# Designing a minibinder against a ribonuclease P protein

The target is the protein component of ribonuclease P from Actinomycetota, part of the enzyme that trims precursor tRNA. The site takes in its N-terminal segment, a strand, and an arginine-rich helix. Everything said here about structure and binding comes from computed predictions, with nothing measured.

Target sequence: MLPRNARLTSPEEFARATKSGLRYAGSSLVVYLYQSQTLEPARCGLIVSKSVGGSVVRHKIARLIRHALRDHLSQLPEGALLVVRALPTATTSEIRDELTKTLGKLIVKNLAKK

Starting binder, a three-helix chain of 66 residues: MSEDLIEFLESIVADELEYIVEQGLDIEEEFERFLEEYLENNDVDPEEFRAIAREEYEEFLKELNQ

Predicted starting complex, target first:
């Protein structure tokens, strides 16, 4: 589970990340990263499309993504707002590796933004 | 309300329900407290949010009974 202080819950910050952040679309995930100038810890939120499946499947995918994000929190700079969207192609067996790949590319892209 | 926002709100509600259960708290009482606090602190339509939350709550309870 993500710590409570690492959870993105604000609709305004969600919109900021998805509309103004850097975007990378992998085969089963889309990741958005907005870099604010605050010193607050990075926060993460999720979108799981209804087309992924029924509620049981979507909840399982969401749990796997949250668990994997916990392993990546230290890689995110302070002030980062991260949103992960699971696509209908998401599978429980590949989601962790896909997240690692997509997030790694976005973090490098964010650091190069100078 | 956009589809992206609806799906985001669904994820927040599901995450909170999972937290409540993991902590061994009273599901109904703590969930209602969460809904009131969320609506007080965030600018979303109360009727739409509560409809989303009710659907997620009902689905979550079905999963617990299995």
């Amino acid at each position: 589970m993500l710590p409570r202080n690492a959870r993105l819950t604000s609709p305004e910050e969600f919109a900021r990340a998805t509309k103004s952040g850097l975007r990378y679309a992998g085969s089963s995930l889309v990741v958005y990263l907005y870099q604010s100038q605050t010193l607050e810890p990075a926060r993460c939120g999720l979108i799981v499309s209804k087309s992924v499946g029924g509620s049981v499947v979507r909840h399982k995918i969401a749990r796997l993504i949250r668990h994997a994000l916990r392993d990546h929190l230290s890689q995110l700079p302070e002030g980062a707002l991260l949103v992960v969207r699971a696509l209908p192609t998401a599978t429980t067996s590949e989601i962790r590796d896909e997240l690692t790949k997509t997030l790694g590319k976005l973090i490098v892209k964010n650091l190069a933004k100078k | 309300m956009s589809e992206d926002l609806i799906e985001f709100l669904e994820s927040i509600v599901a995450d909170e329900l999972e937290y409540i259960v993991e902590q061994g708290l009273d599901i109904e009482e703590e969930f209602e407290r969460f809904l009131e606090e969320y609506l007080e602190n965030n600018d979303v339509d109360p009727e739409e949010f509560r409809a989303i939350a009710r659907e997620e709550y009902e689905e979550f309870l079905k999963e617990l009974n299995q």

Each design mutates the reference, meaning the best binder so far, and is compared with it. All mutations are in the binder.

## 1. E7S

E7, in helix 1, lies against target I47 and S49 and hydrogen-bonds to the backbone of target K50. What does E7S do to binding?

It is predicted to enhance it, and this design becomes the reference. Serine keeps only the I47 contact, which binder D4 now shares, while binder S11 loses its backbone bond with target L46. A smaller side chain may let the helix settle against the strand.

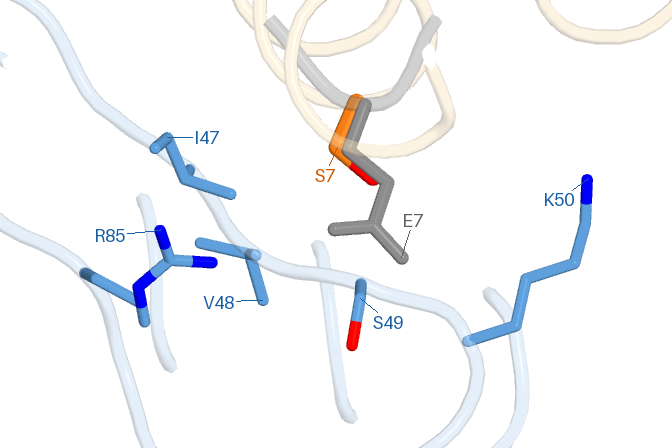
E7S near target I47, S49 and K50, with the old side chain gray, the new one orange and target residues blue. Dashes in these pictures mark polar contacts in a single prediction; the discussion ignores those that don't recur across predictions.

## 2. D26S

D26 sits in a loop and has no lasting contact with the target. What would you expect from D26S?

Expect roughly unchanged binding, so the reference stays. Serine is equally uninvolved, and although binder E18 no longer rests against target R63, the loss appears to cost little.

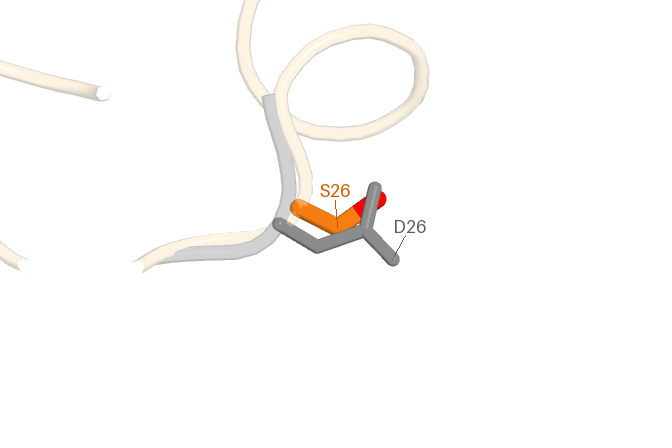
D26S, with no target residue close enough to draw.

## 3. E55A+E56D

In helix 3, E55 forms a salt bridge with target K50, and E56 hydrogen-bonds to target H59. Is binding preserved, improved or reduced by E55A+E56D?

Reduced, by prediction, and the pair is dropped. Neither new residue engages the target, though binder S11 regains its bond to target L46. Alanine lacks the charge and aspartate probably lacks the reach, but their shares of the loss cannot be separated.

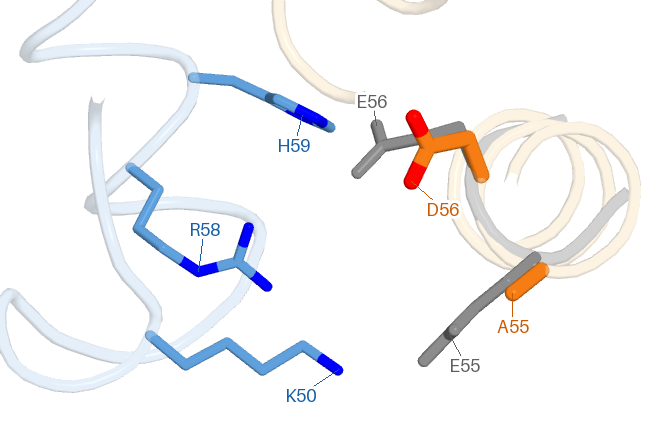
E55A+E56D with target K50, R58 and H59.

## 4. E63T+Q66V

E63, in helix 3, rests against target V56 and H59 and hydrogen-bonds to the latter. The terminal Q66 makes no regular contact. How would you describe the impact of E63T+Q66V?

Strongly negative in the model, so neither is kept. Both new residues are disengaged, and the binder loses packing from S11 to target L46 and from E18 to target R63. Losing E63 is the natural suspect, although this pair cannot establish that.

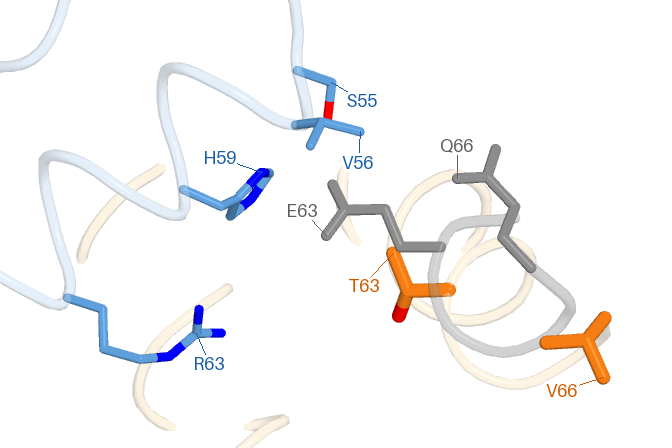
E63T+Q66V with target S55, V56, H59 and R63.

## 5. E63N

Here the binder's E63, with its hold on target V56 and H59, changes alone. Is E63N deleterious?

Yes, it is predicted to be, and the reference stands. Asparagine only grazes those residues and makes no hydrogen bond. Being polar seems insufficient when the side chain is shorter and uncharged.

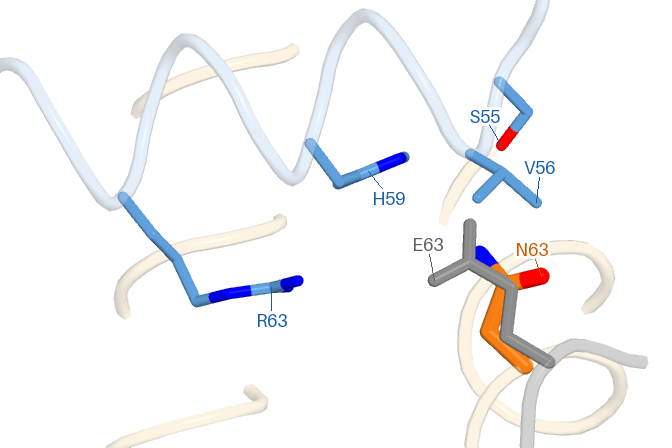
E63N beside target V56 and H59.

## 6. E63V

Valine offers a hydrophobic side chain where E63 meets target V56 and H59. Is E63V a good idea or a bad one?

A bad one, as predicted binding drops, and E63 stays. Valine just brushes V56 and loses H59. It probably falls short of the surface, and its side chain cannot hydrogen-bond.

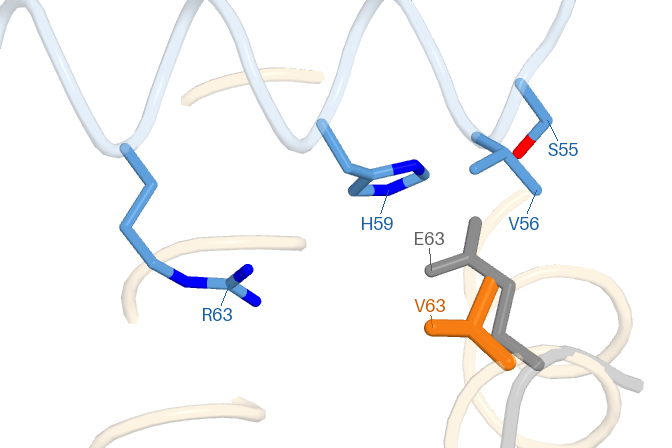
E63V beside target V56 and H59.

## 7. F8A+Y19D

In helix 1, F8 nestles among target L8, T9, S10 and F14, while Y19 leans on target R4. What is the binding consequence of F8A+Y19D?

Reduced binding is predicted, and the pair is discarded. Alanine retains only F14, binder L5 moves from target F14 to P11, and binder I12 picks up F14. D19 forms salt bridges with target R4 and R7, while binder E18 loses its bridge to target R66. Removing the large ring plausibly outweighs the new charge pairs.

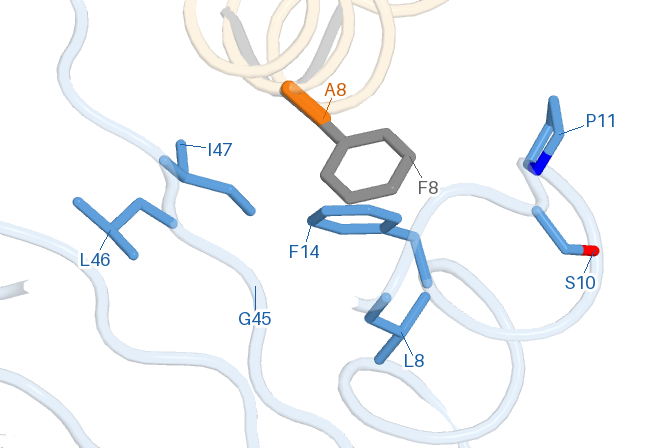
F8A with target L8, S10, P11 and F14.

## 8. I12R+E16Q

Also in helix 1, I12 touches target T9, and E16 forms a salt bridge with target R4. What would you expect from I12R+E16Q?

Expect much weaker binding, which leaves the reference in place. R12 still touches T9 but brings positive charge near target R7. Q16 loses the bridge and only skims R7. The binder also loses packing from S7 to target I47 and from Y38 to target T9. Together the mutations probably make this face too positive for the target's N-terminal arginines.

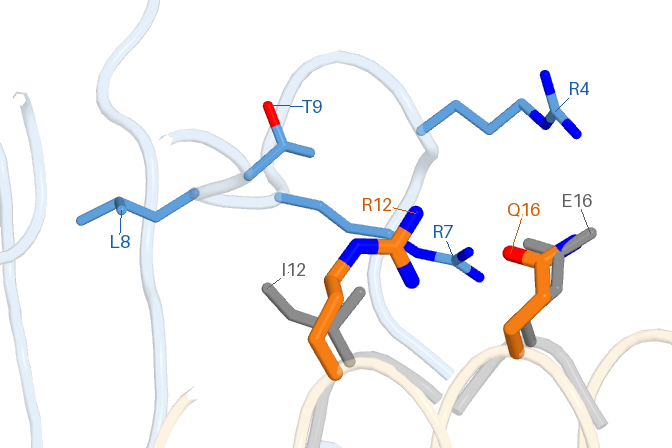
I12R+E16Q with target R4, R7, L8 and T9.

## 9. E10R+A14L

In the reference, helix 1 residues E10 and A14 make only glancing contact with target K50 and H59, respectively. Does E10R+A14L preserve, improve or reduce binding?

It improves predicted binding, and both mutations join E7S in the reference. L14 now sits against H59. R10 lies along K50, despite the like charges of target K50 and R58. Binder S11 bonds to the backbone of target L46, and binder E63 gains a salt bridge with target R63. Better packing may outweigh the repulsion, but neither mutation can be credited alone.

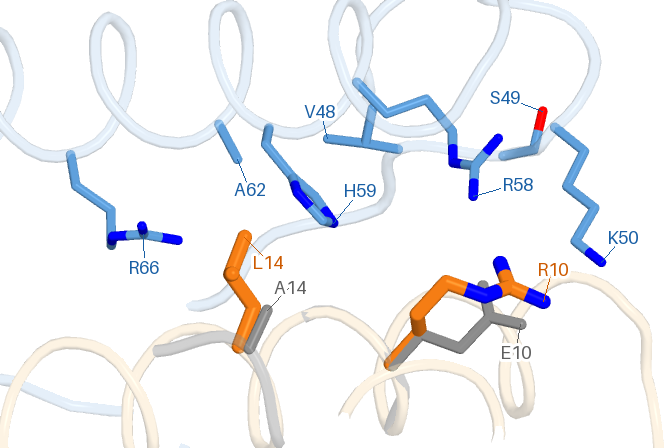
E10R+A14L with target K50, R58, H59 and A62.

## 10. E22K

E22, late in helix 1, touches target M1. How would you describe the impact of E22K?

Negligible, most likely, in the prediction, and it is not adopted. Lysine keeps the M1 contact, while binder R10 stops resting on target K50. The tolerated charge reversal suggests that position 22 mainly supplies a surface for methionine.

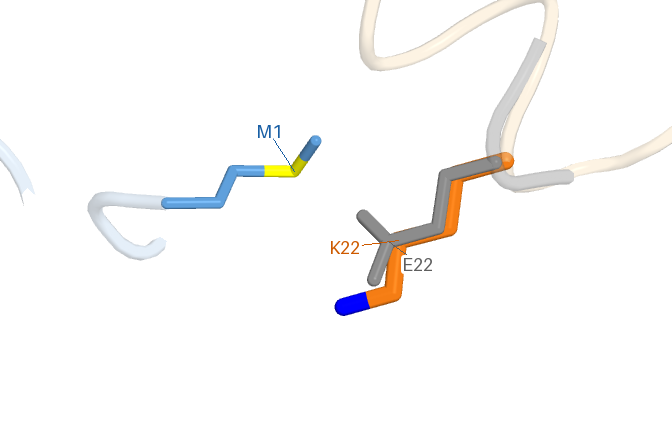
E22K beside target M1.

## 11. E63M

The binder's E63 now pairs with target R63, besides touching target V56 and hydrogen-bonding to target H59. Is E63M deleterious?

Yes, according to the model, so glutamate remains. Methionine lies against both V56 and H59 but supplies neither the hydrogen bond nor the salt bridge. Reach alone seems insufficient, which points to the carboxylate as well.

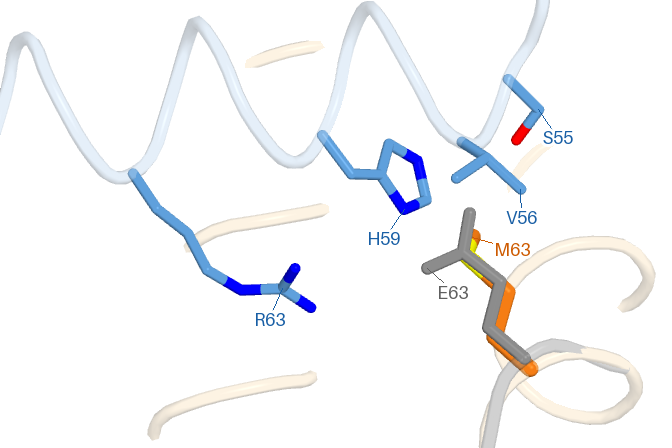
E63M with target V56, H59 and R63.

## 12. E22A+E59F

E22 contacts target M1, while E59, in helix 3, touches target S55 and forms a salt bridge with target R58. Is E22A+E59F a good idea or a bad one?

Neither, really: predicted binding holds steady, as does the reference. Alanine still meets M1, and phenylalanine lies against S55 and target H59. The added ring contact may offset the lost bridge.

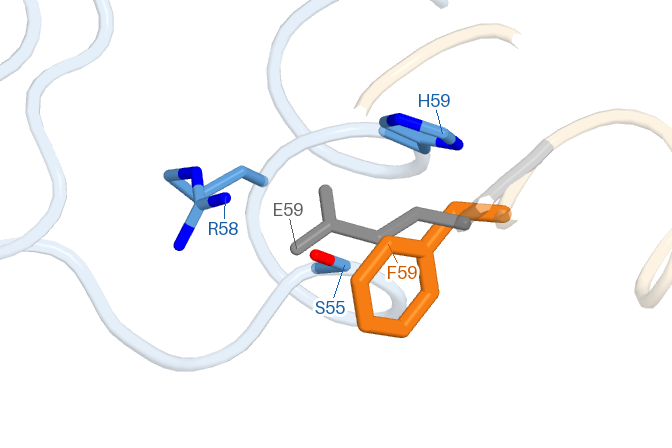
E59F with target S55, R58 and H59.

## 13. E18Q

E18, in helix 1, rests against target R63 and forms salt bridges with it and target R66. What does E18Q do to binding?

It is predicted to reduce it, and is not carried forward. Glutamine keeps just a hydrogen bond to R66, and binder E63 also loses its bridge to target R63. Since the two side chains are so alike in size, charge is probably what matters.

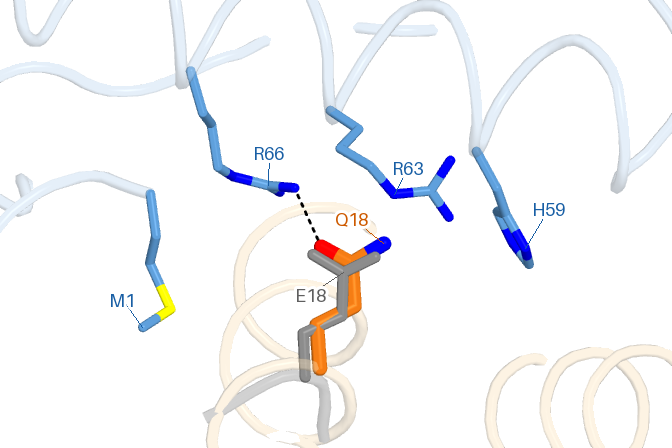
E18Q with target H59, R63 and R66.

## 14. I12T+E63Y

I12 touches target T9, and E63 engages target V56, H59 and R63. What would you expect from I12T+E63Y?

Expect weaker binding, with no change of reference. Threonine keeps T9. Tyrosine lies against V56 and H59 and hydrogen-bonds to R63, but loses the salt bridge and the bond to H59. Several helix 1 contacts shift or vanish, including binder S7 with target I47. The result fits a preference for glutamate at 63, though I12T may contribute.

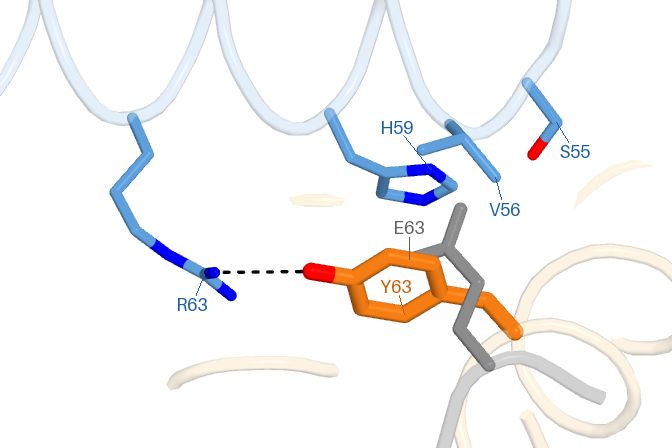
E63Y with target V56, H59 and R63.

## 15. D15W

D15, in helix 1, lies against target R7 and R66 and forms salt bridges with both. Is binding preserved, improved or reduced by D15W?

Preserved, by prediction, and the reference keeps D15. Tryptophan contacts both arginines and reaches target L2. Aromatic rings can stack favorably with arginine, so the broader packing may repay the lost charge.

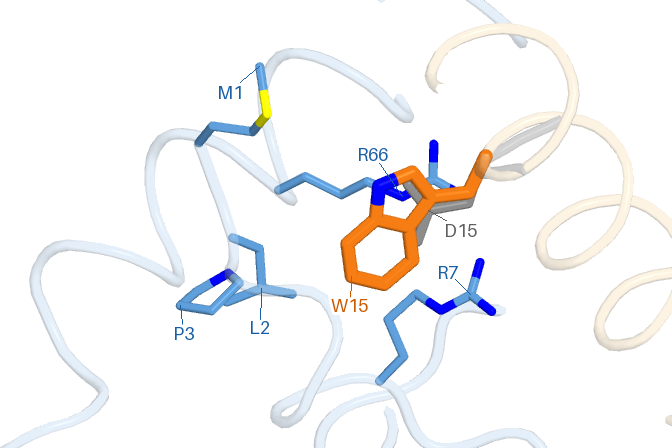
D15W with target L2, R7 and R66.

## 16. P46A

P46, at the start of helix 3, has no persistent contact with the target. How would you describe the impact of P46A?

Probably negligible in the model, so it is left out. Alanine also stays clear of the target, and both residues generally suit the start of a helix.

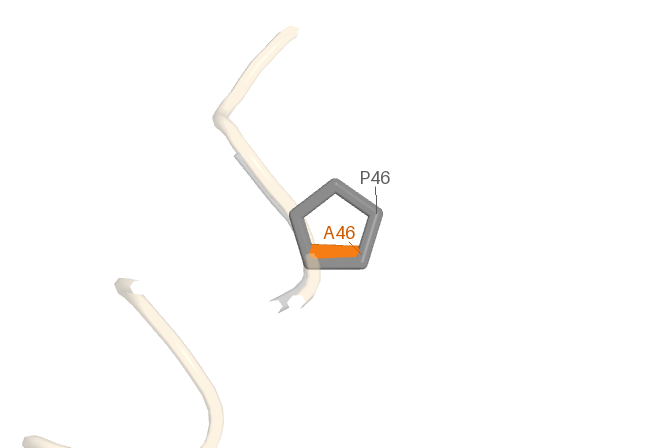
P46A, with no target residue near enough to show.

## 17. E18S+F60L

E18 bridges target R63 and R66, while F60, in helix 3, lightly touches target H59. Is E18S+F60L deleterious?

Yes, severely so in the prediction, and it is set aside. S18 now meets H59, and L60 grazes target S55. Binder D4 and S7 leave target I47, while binder E22 bonds to H59, suggesting a shifted pose. Losing the charge at 18 fits the E18Q result, but F60L may also disturb the binder's own packing.

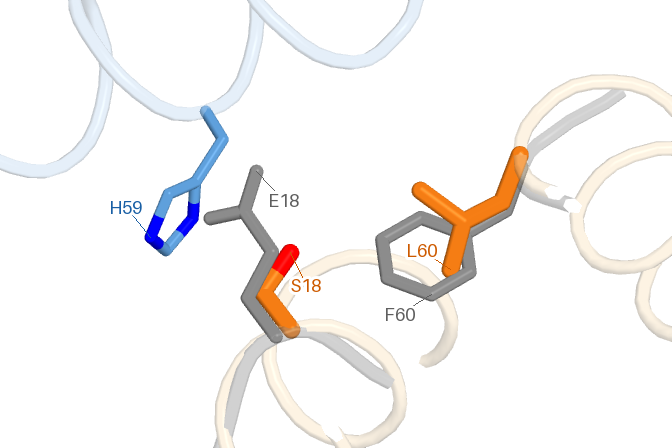
E18S+F60L near target H59, with the old binder laid onto the new pose.

## 18. D15E+Y19D

D15 pairs with target R7 and R66, and Y19 leans on target R4. Is D15E+Y19D a good idea or a bad one?

A good one, as predicted affinity rises, and this becomes the reference. E15 keeps both bridges, touches target M1 and hydrogen-bonds to the backbone of target L2. D19 bridges R4 and R7 and, like binder E18, gains contact with M1. Extra reach and negative charge seem to suit this segment, though neither mutation is tested alone. Y19D's appearance here also supports F8A as the likelier liability in design 7.

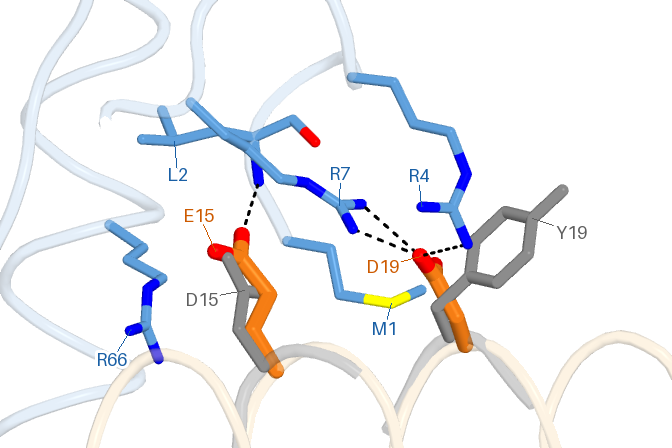
D15E+Y19D with target M1, L2, R4, R7 and R66.

## 19. S11Q+Y38L

The backbone of binder S11 hydrogen-bonds to target R66. Y38, in helix 2, rests against target T9 and bonds to its backbone. What is the binding consequence of S11Q+Y38L?

Reduced binding is predicted, so the reference stands. Q11 keeps the backbone bond, adds a side-chain bond to R66 and touches target L46 and V48. Leucine loses T9 entirely, and binder E56 loses packing against target H59. The missing tyrosine plausibly outweighs the gains, although glutamine could also crowd the interface.

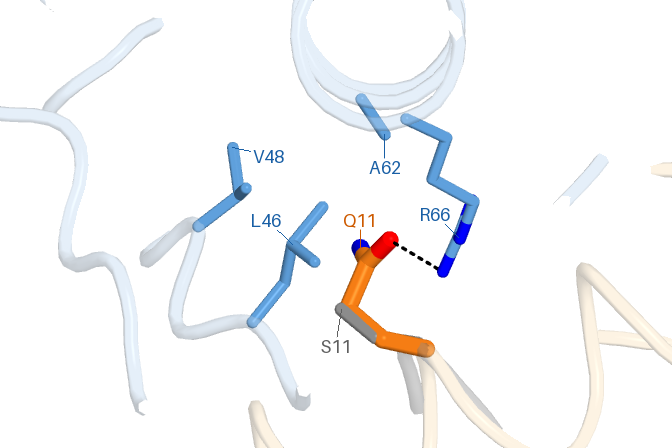
S11Q with target L46, V48, A62 and R66.

## What this target wants

The best binder is design 18, carrying E7S+E10R+A14L+D15E+Y19D. It is predicted to bind far better than the start, with a confidently modelled interface.

Final sequence: MSEDLISFLRSIVLEELEDIVEQGLDIEEEFERFLEEYLENNDVDPEEFRAIAREEYEEFLKELNQ

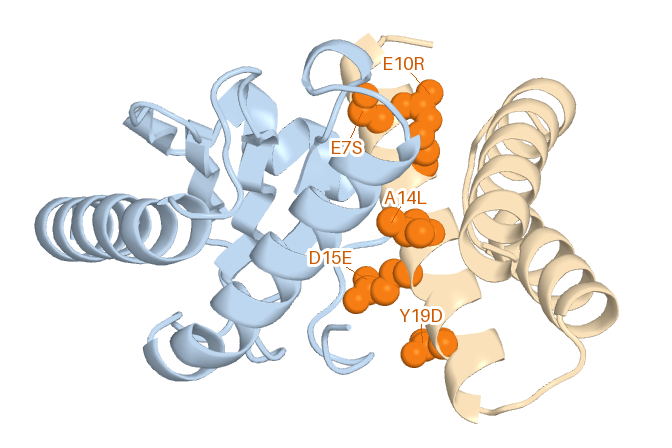
The final complex, with the target pale blue, the binder pale orange and the side chains that differ from the start as orange spheres.

The predictions favor an acidic face on helix 1, with binder E15, E16, E18 and D19 meeting target R4, R7, R63 and R66. They also favor glutamate at binder position 63, long enough to reach target H59 and charged to pair with target R63. Single mutations support E18 and E63 most directly.

Around these charges, the models favor a small serine at binder position 7 beside target I47. Evidence from paired mutations supports the binder's aromatic F8 near target F14, its Y38 at target T9, L14 together with R10, and the acidic E55 and E56. Binder positions 22, 26 and 46 tolerate the changes tried, and aromatic rings appear acceptable at 15 and 59.

The predictions argue against neutralizing E18, replacing E63, removing the rings at 8 and 38, or making positions 12 and 16 more positive where they face the target's N-terminal arginines.